The target was small ribosomal subunit protein bS6m from Candida.

Target sequence: MYYELFAIARITDPLNTAKEATKIASTVGKLILNNRGIIRDITSLGAKPLPQIISKEQERHFQGYHFIIGFDSSPNVQTQLLRTLRRDPRILRSSIMKHDLTHNLNPGTTIEQALRATK

Starting minibinder: SDYEDYEKLSDEEYEKALDELEKLLEELEKSGDDEKFDKFFNLFSKVLRRHVNPLFEDFFFDREEFREEFRKDPKSFLKMFREQVKYFKNQ

Folding the sequences together gives this model.
């Protein structure tokens, strides 16, 4: 099944805003491959303001590093990925959408929506 | 290599790289030495860069972590990467 992971990583170094996101994306990619999944694409959207201030680990966050990973996996692996990310203190937000492969064009894809919002 | 090795492949170079990756996976199955693994990892990383947008400049996999996974279970490692390369070829 085709999934899209959307995540917002904490920015811990203003001179290297991708630092945590890079480590997390690498870990997710490795988990996909090690669990008989397929990596389709990895898309950084960069450091962006959050739609709302997020409090996590007793800190207020007003921006985060946004990225998307397109992948194929079993439903069990997808659930494991999301659970792992939700427990990670470096992740401010994470969600996984199932992509409907029966649609030829889908203007509502997570990547397309995120790209439209990065103007 | 953390620089210039991530230069984006042309369409022709990408297709040739996929064919070469299949050959390297066969060679690794027969003889899994470190030099062959390094060739495989370098080429796979270049191919994967075609699927990572340029804004993610520093994205890469850790070579030594993947080497450890290969040594732990070579058959499983090779099977997974054959499926990944097959996916890329059938795009």
């Amino acid at each position: 099944m085709y999934y899209e992971l959307f995540a917002i990583a904490r920015i811990t170094d203003p001179l290297n805003t991708a630092k945590e996101a890079t480590k997390i994306a690498s870990t997710v990619g490795k988990l996909i491959l090690n669990n008989r999944g397929i990596i389709r694409d990895i898309t950084s959207l960069g450091a962006k303001p959050l739609p709302q201030i997020i409090s996590k680990e007793q800190e207020r966050h007003f921006q985060g590093y946004h990225f998307i990973i397109g992948f194929d996996s079993s439903p069990n692996v997808q659930t494991q990925l999301l659970r792992t990310l939700r427990r990670d203190p470096r992740i401010l937000r994470s969600s996984i959408m199932k992509h409907d492969l029966t649609h030829n064009l889908n203007p509502g894809t997570t990547i397309e929506q995120a790209l439209r919002a990065t103007k | 290599s953390d620089y210039e090795d991530y230069e984006k492949l042309s369409d022709e170079e990408y297709e040739k790289a996929l064919d070469e990756l299949e050959k390297l996976l066969e060679e690794l199955e027969k003889s899994g030495d470190d030099e062959k693994f390094d060739k495989f990892f370098n080429l796979f990383s270049k191919v994967l860069r075609r699927h990572v947008n340029p804004l993610f400049e520093d994205f890469f996999f850790d070579r030594e972590e993947f080497r450890e996974e290969f040594r732990k279970d070579p058959k499983s490692f090779l099977k997974m990467f054959r499926e990944q390369v097959k996916y890329f070829k059938n795009q």

All structures and outcomes here were computed, and none was confirmed by experiment.

## Candidate 1

The binder received F56I, F60Y, E65F and E69R. Its loop residue F56 had lain between the target's helix (A21, T22, A25) and strands (I42, S44, Y65, F67). F60 had made a backbone hydrogen bond to target S26, E65 had formed a salt bridge with K30, and E69 had grazed N34.

With these edits, predicted binding was far weaker than for the starting design, which remained the current lead. Y60 kept the backbone bond, F65 rested on K30 and N34, and R69 hydrogen-bonded to N34, but I56 reached only T22 and S44. An underfilled pocket was a plausible cause, though the edits were not separated.

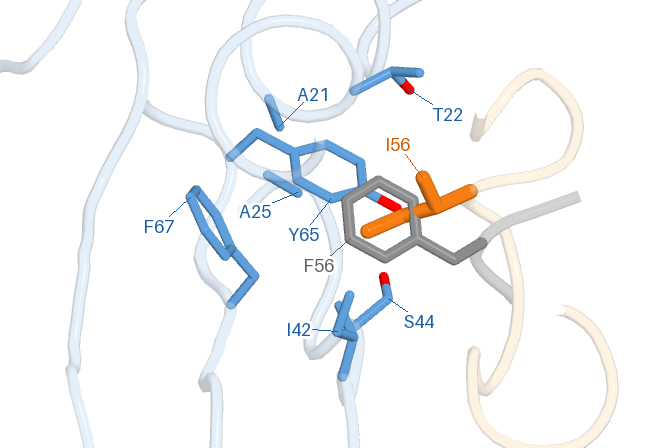
F56I near target T22, I42 and F67, with the old side chain gray, the new one orange and target residues blue. These views use one predicted model apiece and draw its polar contacts as dashes; the text goes by what most predictions agree on, which may be fewer bonds.

## Candidate 2

E83S changed a residue in binder helix 5 that had brushed target I38. The modelled interface was less stable, and the edit was dropped. S83 brushed I38 too, while binder N53 lost its hydrogen bond to the target's S44 backbone. Losing the negative charge may have mattered, but the local contacts offered no explanation.

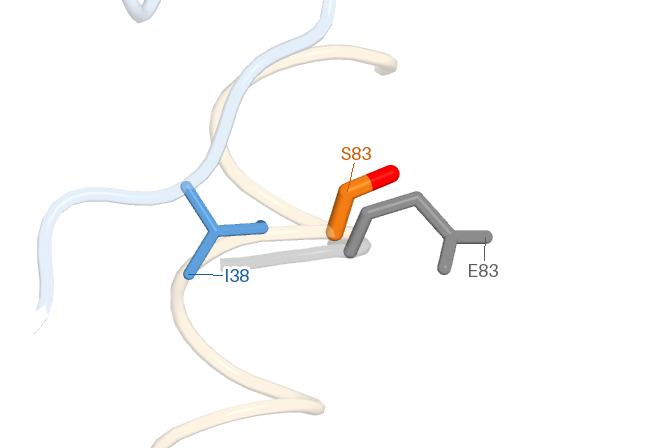
E83S beside target I38.

## Candidate 3

L55F enlarged a binder loop residue that had rested on target S44 and L45. Compared with the current lead, it showed a predicted loss of affinity. F55 held only S44, the N53 bond to S44 disappeared, and binder F61 left target I39. The ring may have displaced the loop.

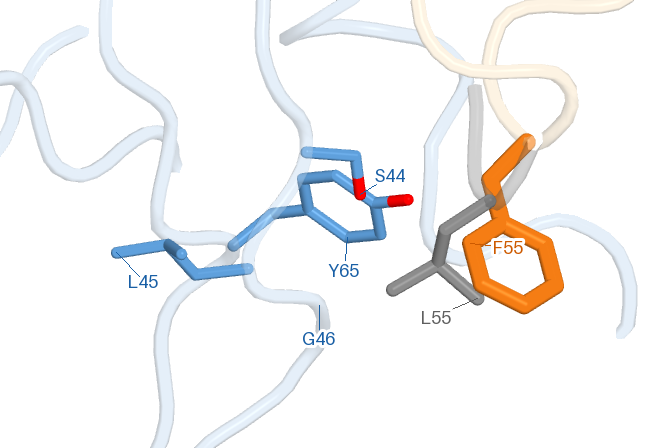
L55F near target S44, L45 and Y65.

## Candidate 4

This candidate combined N53W, L55Q, F61Y and Y87W. Binder N53 had hydrogen-bonded along the target strand at I42 and S44, beside L55 on S44 and L45. F61 had covered target S26, G29, L33 and I39, and Y87 had met I38 and hydrogen-bonded to R40.

The predicted complex was much weaker, and the set was discarded. The binder could not be placed reliably. Added bulk at several close contacts may have been responsible.

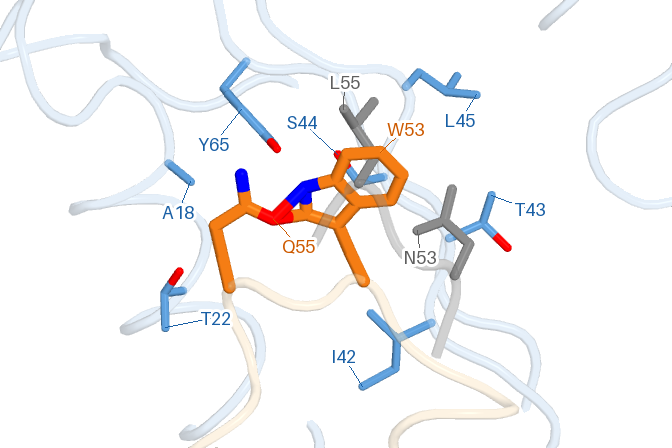
N53W and L55Q near target I42, T43, S44 and L45.

## Candidate 5

F59V shortened a binder loop residue that had bridged target A25, S26 and I42. Its predicted effect on binding was strongly unfavorable, so F59 stayed. V59 made no lasting contact, and the N53 bond to S44 was lost. Valine probably lacked the reach to cover the nonpolar seam between the target's helix and strand.

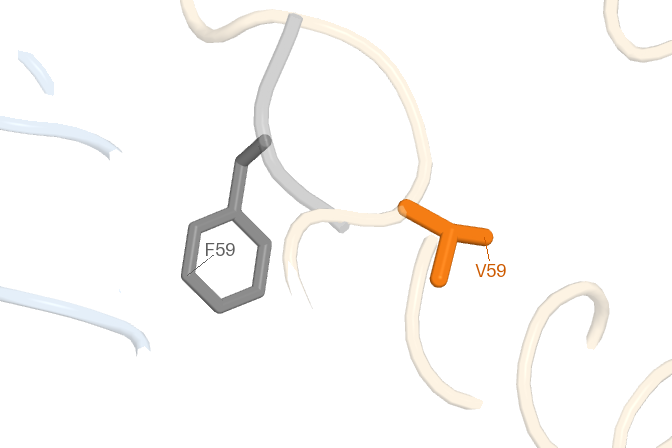
F59V, with the old binder laid onto the new pose and no target residue close enough to draw.

## Candidate 6

L55H was paired with F88E. Binder L55 had sat against target S44 and L45, while F88 had skimmed I39 and R40. The variant was predicted to be a weaker binder than the current lead and was set aside. H55 only grazed S44 and Y65, E88 had no consistent contact, and binder F81 left target L33. Either polar replacement could have loosened the nonpolar packing.

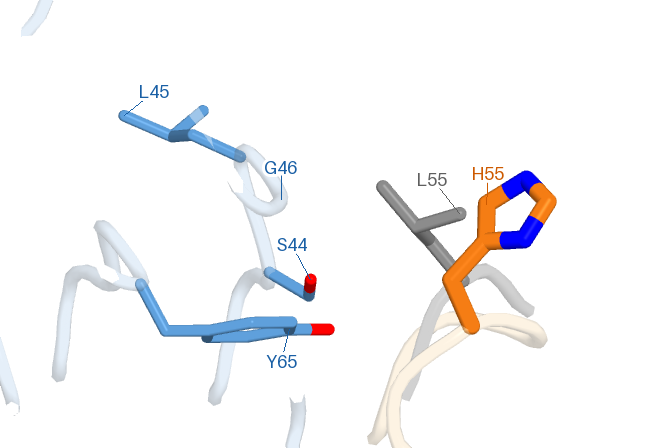
L55H near target S44, L45 and Y65.

## Candidate 7

Q84M replaced a glutamine in binder helix 5 that had lain against target L33 and I39 and hydrogen-bonded to the I39 backbone. With methionine in place, computed binding was far weaker, and Q84 was retained. No reliable pose emerged. Methionine is similar in length but lacks the amide, suggesting that the hydrogen bond helped position the helix.

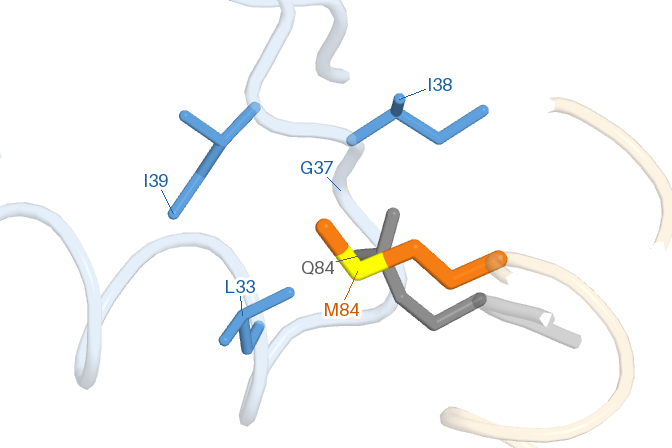
Q84M near target L33, I38 and I39.

## Candidate 8

E83D shortened the binder glutamate at the edge of target I38. The modelled interface was more stable, and this design became the current lead. D83 still only brushed I38, so the contacts did not explain the gain. Together with E83S, the result suggested that a short side chain helped here only if it kept the negative charge.

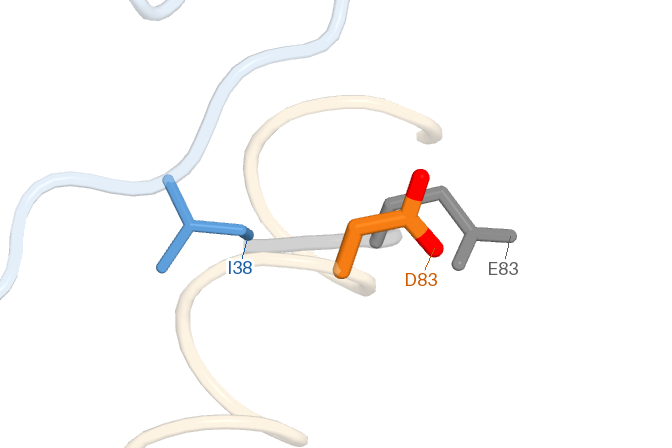
E83D beside target I38.

## Candidate 9

F56M replaced the binder ring that had contacted target A21, T22, A25, I42, S44 and F67. Relative to the current lead, it showed a large predicted loss of affinity and was not kept. M56 retained the helix contacts and F67 but lost I42 and S44, and a new hydrogen bond from binder S76 to target R36 did not compensate. Like isoleucine, methionine seemed unable to fill the pocket as a broad ring did.

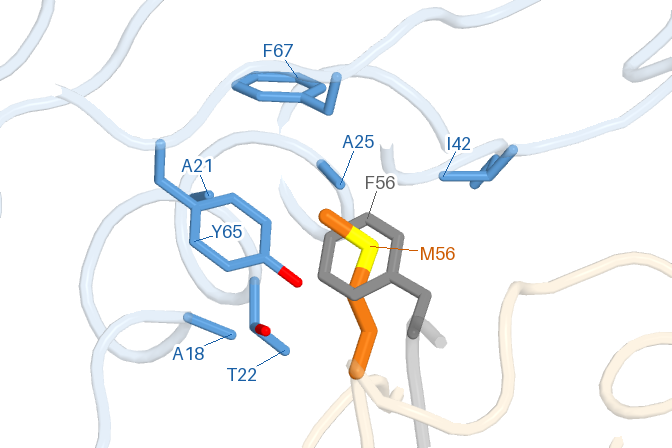
F56M among target A21, T22, A25, I42 and F67.

## Candidate 10

F61Q and F81L removed binder rings that had converged on target L33, with F61 also covering S26, G29, K30 and I39. The predicted complex was much weaker, and both edits were dropped. Neither new residue held a contact, the binder shifted, and its H51 and N53 lost hydrogen bonds to the target's R40 and S44 backbone. The patch around L33 probably needed large nonpolar partners.

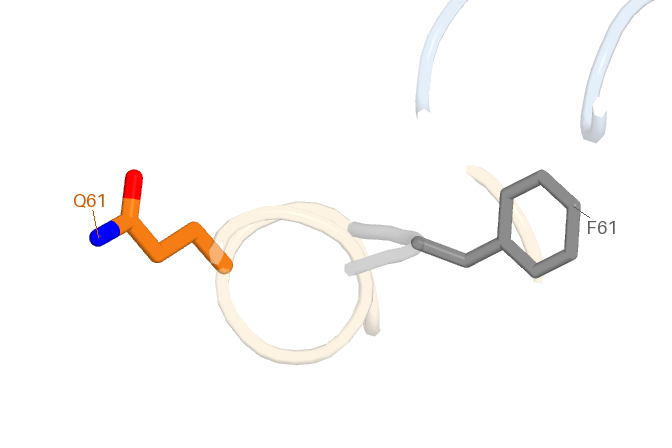
F61Q, with the old binder laid onto the new pose and no target residue within drawing range.

## Candidate 11

Q84M was applied again, now alongside D83. Binder Q84 had still contacted target L33 and I39 and bonded to the I39 backbone. The computed effect on binding was strongly unfavorable, leaving the current lead unchanged. Again the binder found no dependable placement, which supported a role for the amide.

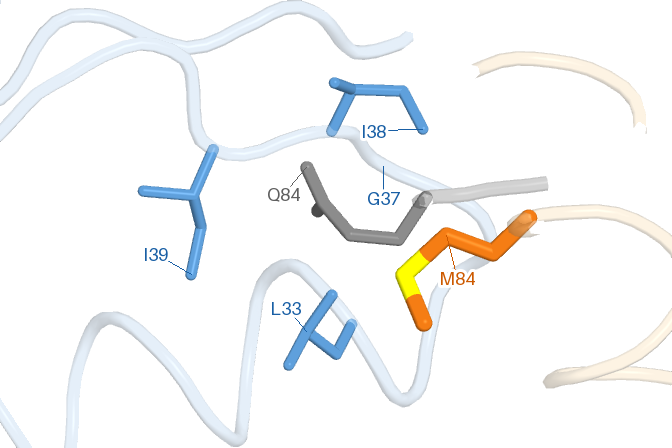
Q84M near target L33, G37 and I39.

## Candidate 12

The edits were L55V, M80L, F81Y and N90Q. Binder L55 had touched target S44 and L45, M80 had touched L33 and N34, and F81 had touched L33. N90 had no regular partner.

This variant was predicted to bind more weakly than the current lead and was discarded. V55 skimmed A18, T22, S44 and Y65, L80 lay on R36 instead, Y81 kept L33, and Q90 stayed free. Reduced cover of L33 may have contributed, but no edit was isolated.

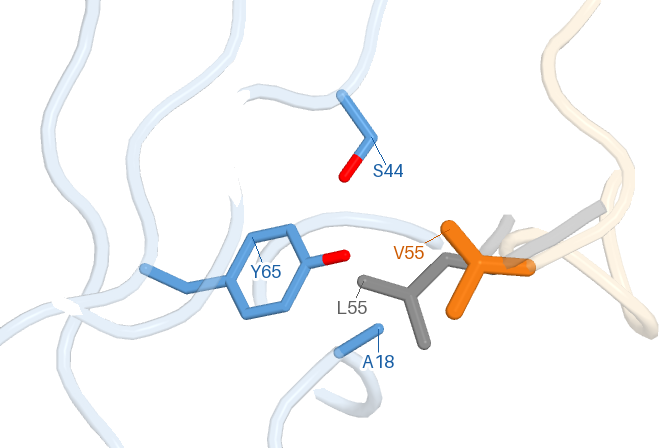
L55V near target A18, S44 and Y65, with the old binder laid onto the new pose.

## Candidate 13

F66Q came with Y87H. F66, in binder helix 4, had leaned on target K30, and Y87 had lain against I38 and R40, hydrogen-bonding to the latter. With both edits in place, predicted binding was far weaker, and neither was kept. The pose was too uncertain to assign contacts. Smaller, more polar residues may have packed poorly along the long lysine and arginine side chains.

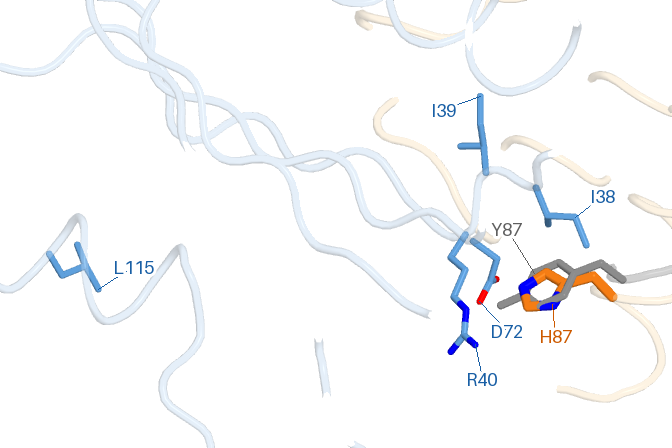
Y87H near target I38, I39 and R40.

## Candidate 14

L55A was combined with S76E. Binder L55 had rested on target S44 and L45, whereas S76, in helix 5, had lacked a steady partner. The modelled interface was more stable, and both edits entered the current lead.

E76 formed a salt bridge with target R36, while A55 made only glancing contacts. Binder F44 and F66 gained target L33, and L48 gained I39, although the N53 bond to S44 was lost. The charge pair was a likely contributor, but alanine may also have let the loop settle.

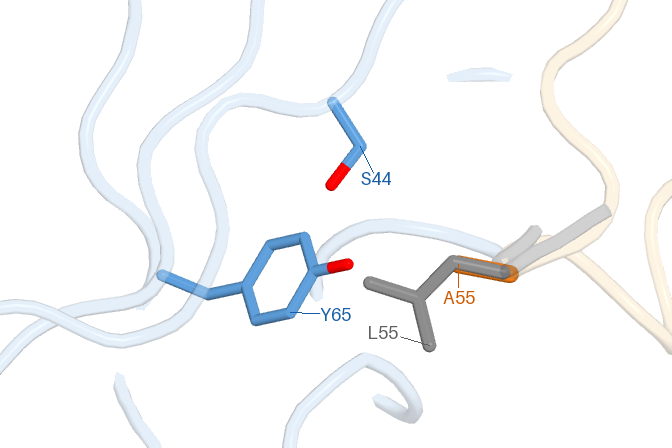
L55A near target S44 and Y65, with the old binder laid onto the new pose.

## Candidate 15

This candidate carried N53D, F60E, E65D and K79D. Binder N53 had paired backbones with target I42 and touched T43 and S44. F60 had bonded through its backbone to S26, E65 had paired with K30, and K79 had no stable contact.

Compared with the current lead, the binder showed a predicted gain in affinity, and all four edits were carried forward. D53 restored the hydrogen bond to the S44 backbone, E60 and D65 preserved the earlier bonds, and D79 grazed R36. Binder E69 now formed a salt bridge with K30 and a hydrogen bond to N34, and D83 paired with R36. The added negative charge plausibly suited this basic surface, though no single edit could be credited.

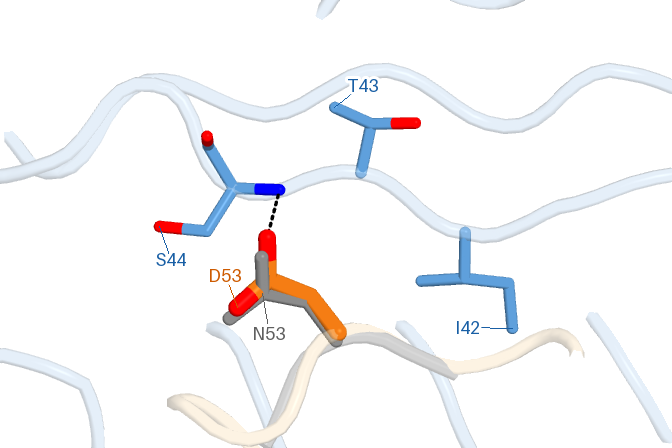
N53D alongside target I42, T43 and S44.

## Candidate 16

H51N, A55L, F61N and D79E were made together. Binder H51 had hydrogen-bonded to the target backbone at R40 and I42, and F61 had covered S26, G29, K30 and L33. A55 and D79 had made only light contacts, including S44 and R36 respectively.

The predicted complex was much weaker, and the set was dropped. N51, N61 and E79 held no contacts, and in the shifted pose L55 occupied A25 and I42 while binder F56 left T22 and S44. Losing both the strand bonds and the F61 ring probably let the loop slip.

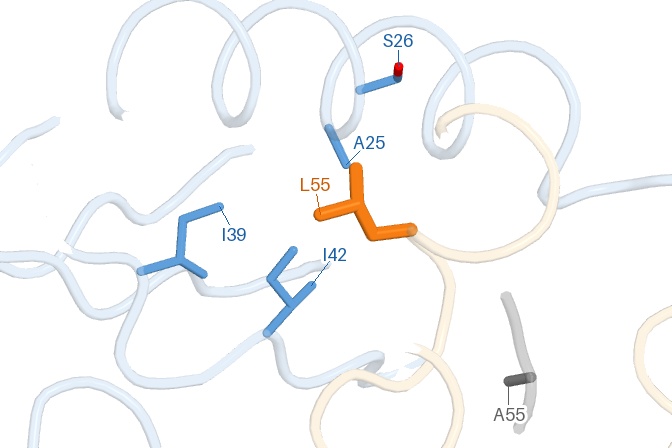
A55L near target A25, S26, I39 and I42, with the old binder laid onto the new pose.

## Candidate 17

F66M and E69D altered binder helix 4. F66 had leaned on target K30, and E69 had paired with K30 and hydrogen-bonded to N34. The predicted effect on binding was about neutral, so the current lead stood. M66 still lay on K30, and D69 kept the salt bridge but lost N34. Preserving nonpolar contact and charge at K30 seemed sufficient.

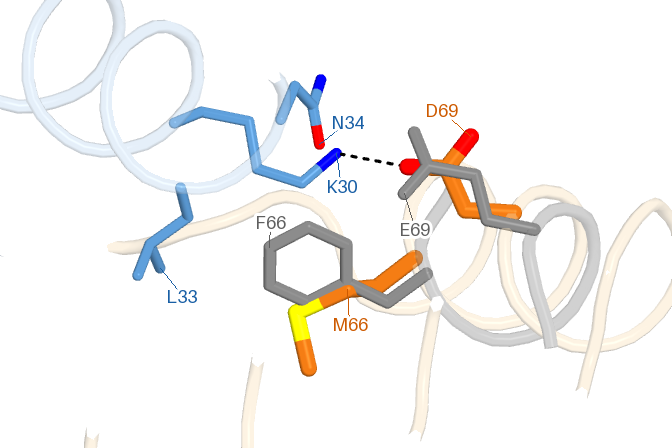
E69D and F66M near target K30, L33 and N34.

## What the predictions favored

The best design was candidate 15, carrying N53D, L55A, F60E, E65D, S76E, K79D and E83D. It was predicted to bind far better than the starting design, with a confidently modelled interface.

Final sequence: SDYEDYEKLSDEEYEKALDELEKLLEELEKSGDDEKFDKFFNLFSKVLRRHVDPAFEDFEFDREDFREEFRKDPKEFLDMFRDQVKYFKNQ

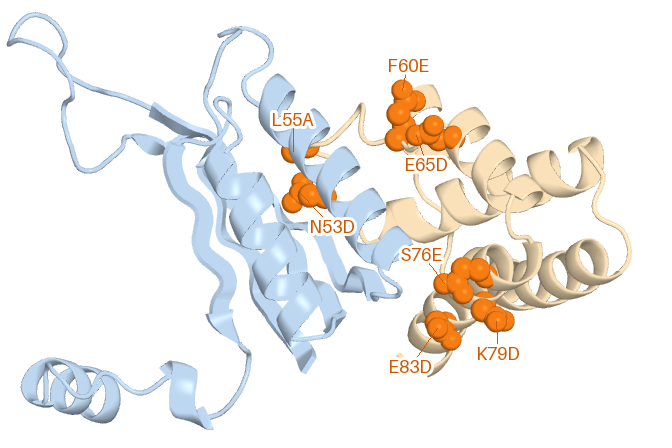
The final complex, with the target pale blue, the binder pale orange and side chains that differ from the start as orange spheres.

The predictions favored aromatic rings in the binder loop: F56 and F59 between the target's helix and strands, and F61 beside L33, which binder M80 and F81 also covered. They favored hydrogen bonds to the target's I39 to S44 backbone from binder H51, D53 and Q84, with Y87 lying over target I38 and R40.

Around this core, the preferred design placed acids at binder positions 65 and 69 for target K30, and at 76 and 83 for R36. Position 60 bonded through its backbone and accepted an acid, position 55 tolerated alanine, and position 66 tolerated methionine.

The clearest changes to avoid were replacing F56 or F59 with a smaller aliphatic residue and removing the Q84 amide. Phenylalanine at 55 and serine at 83 were also disfavored, as was every combination that replaced H51, F61 or Y87.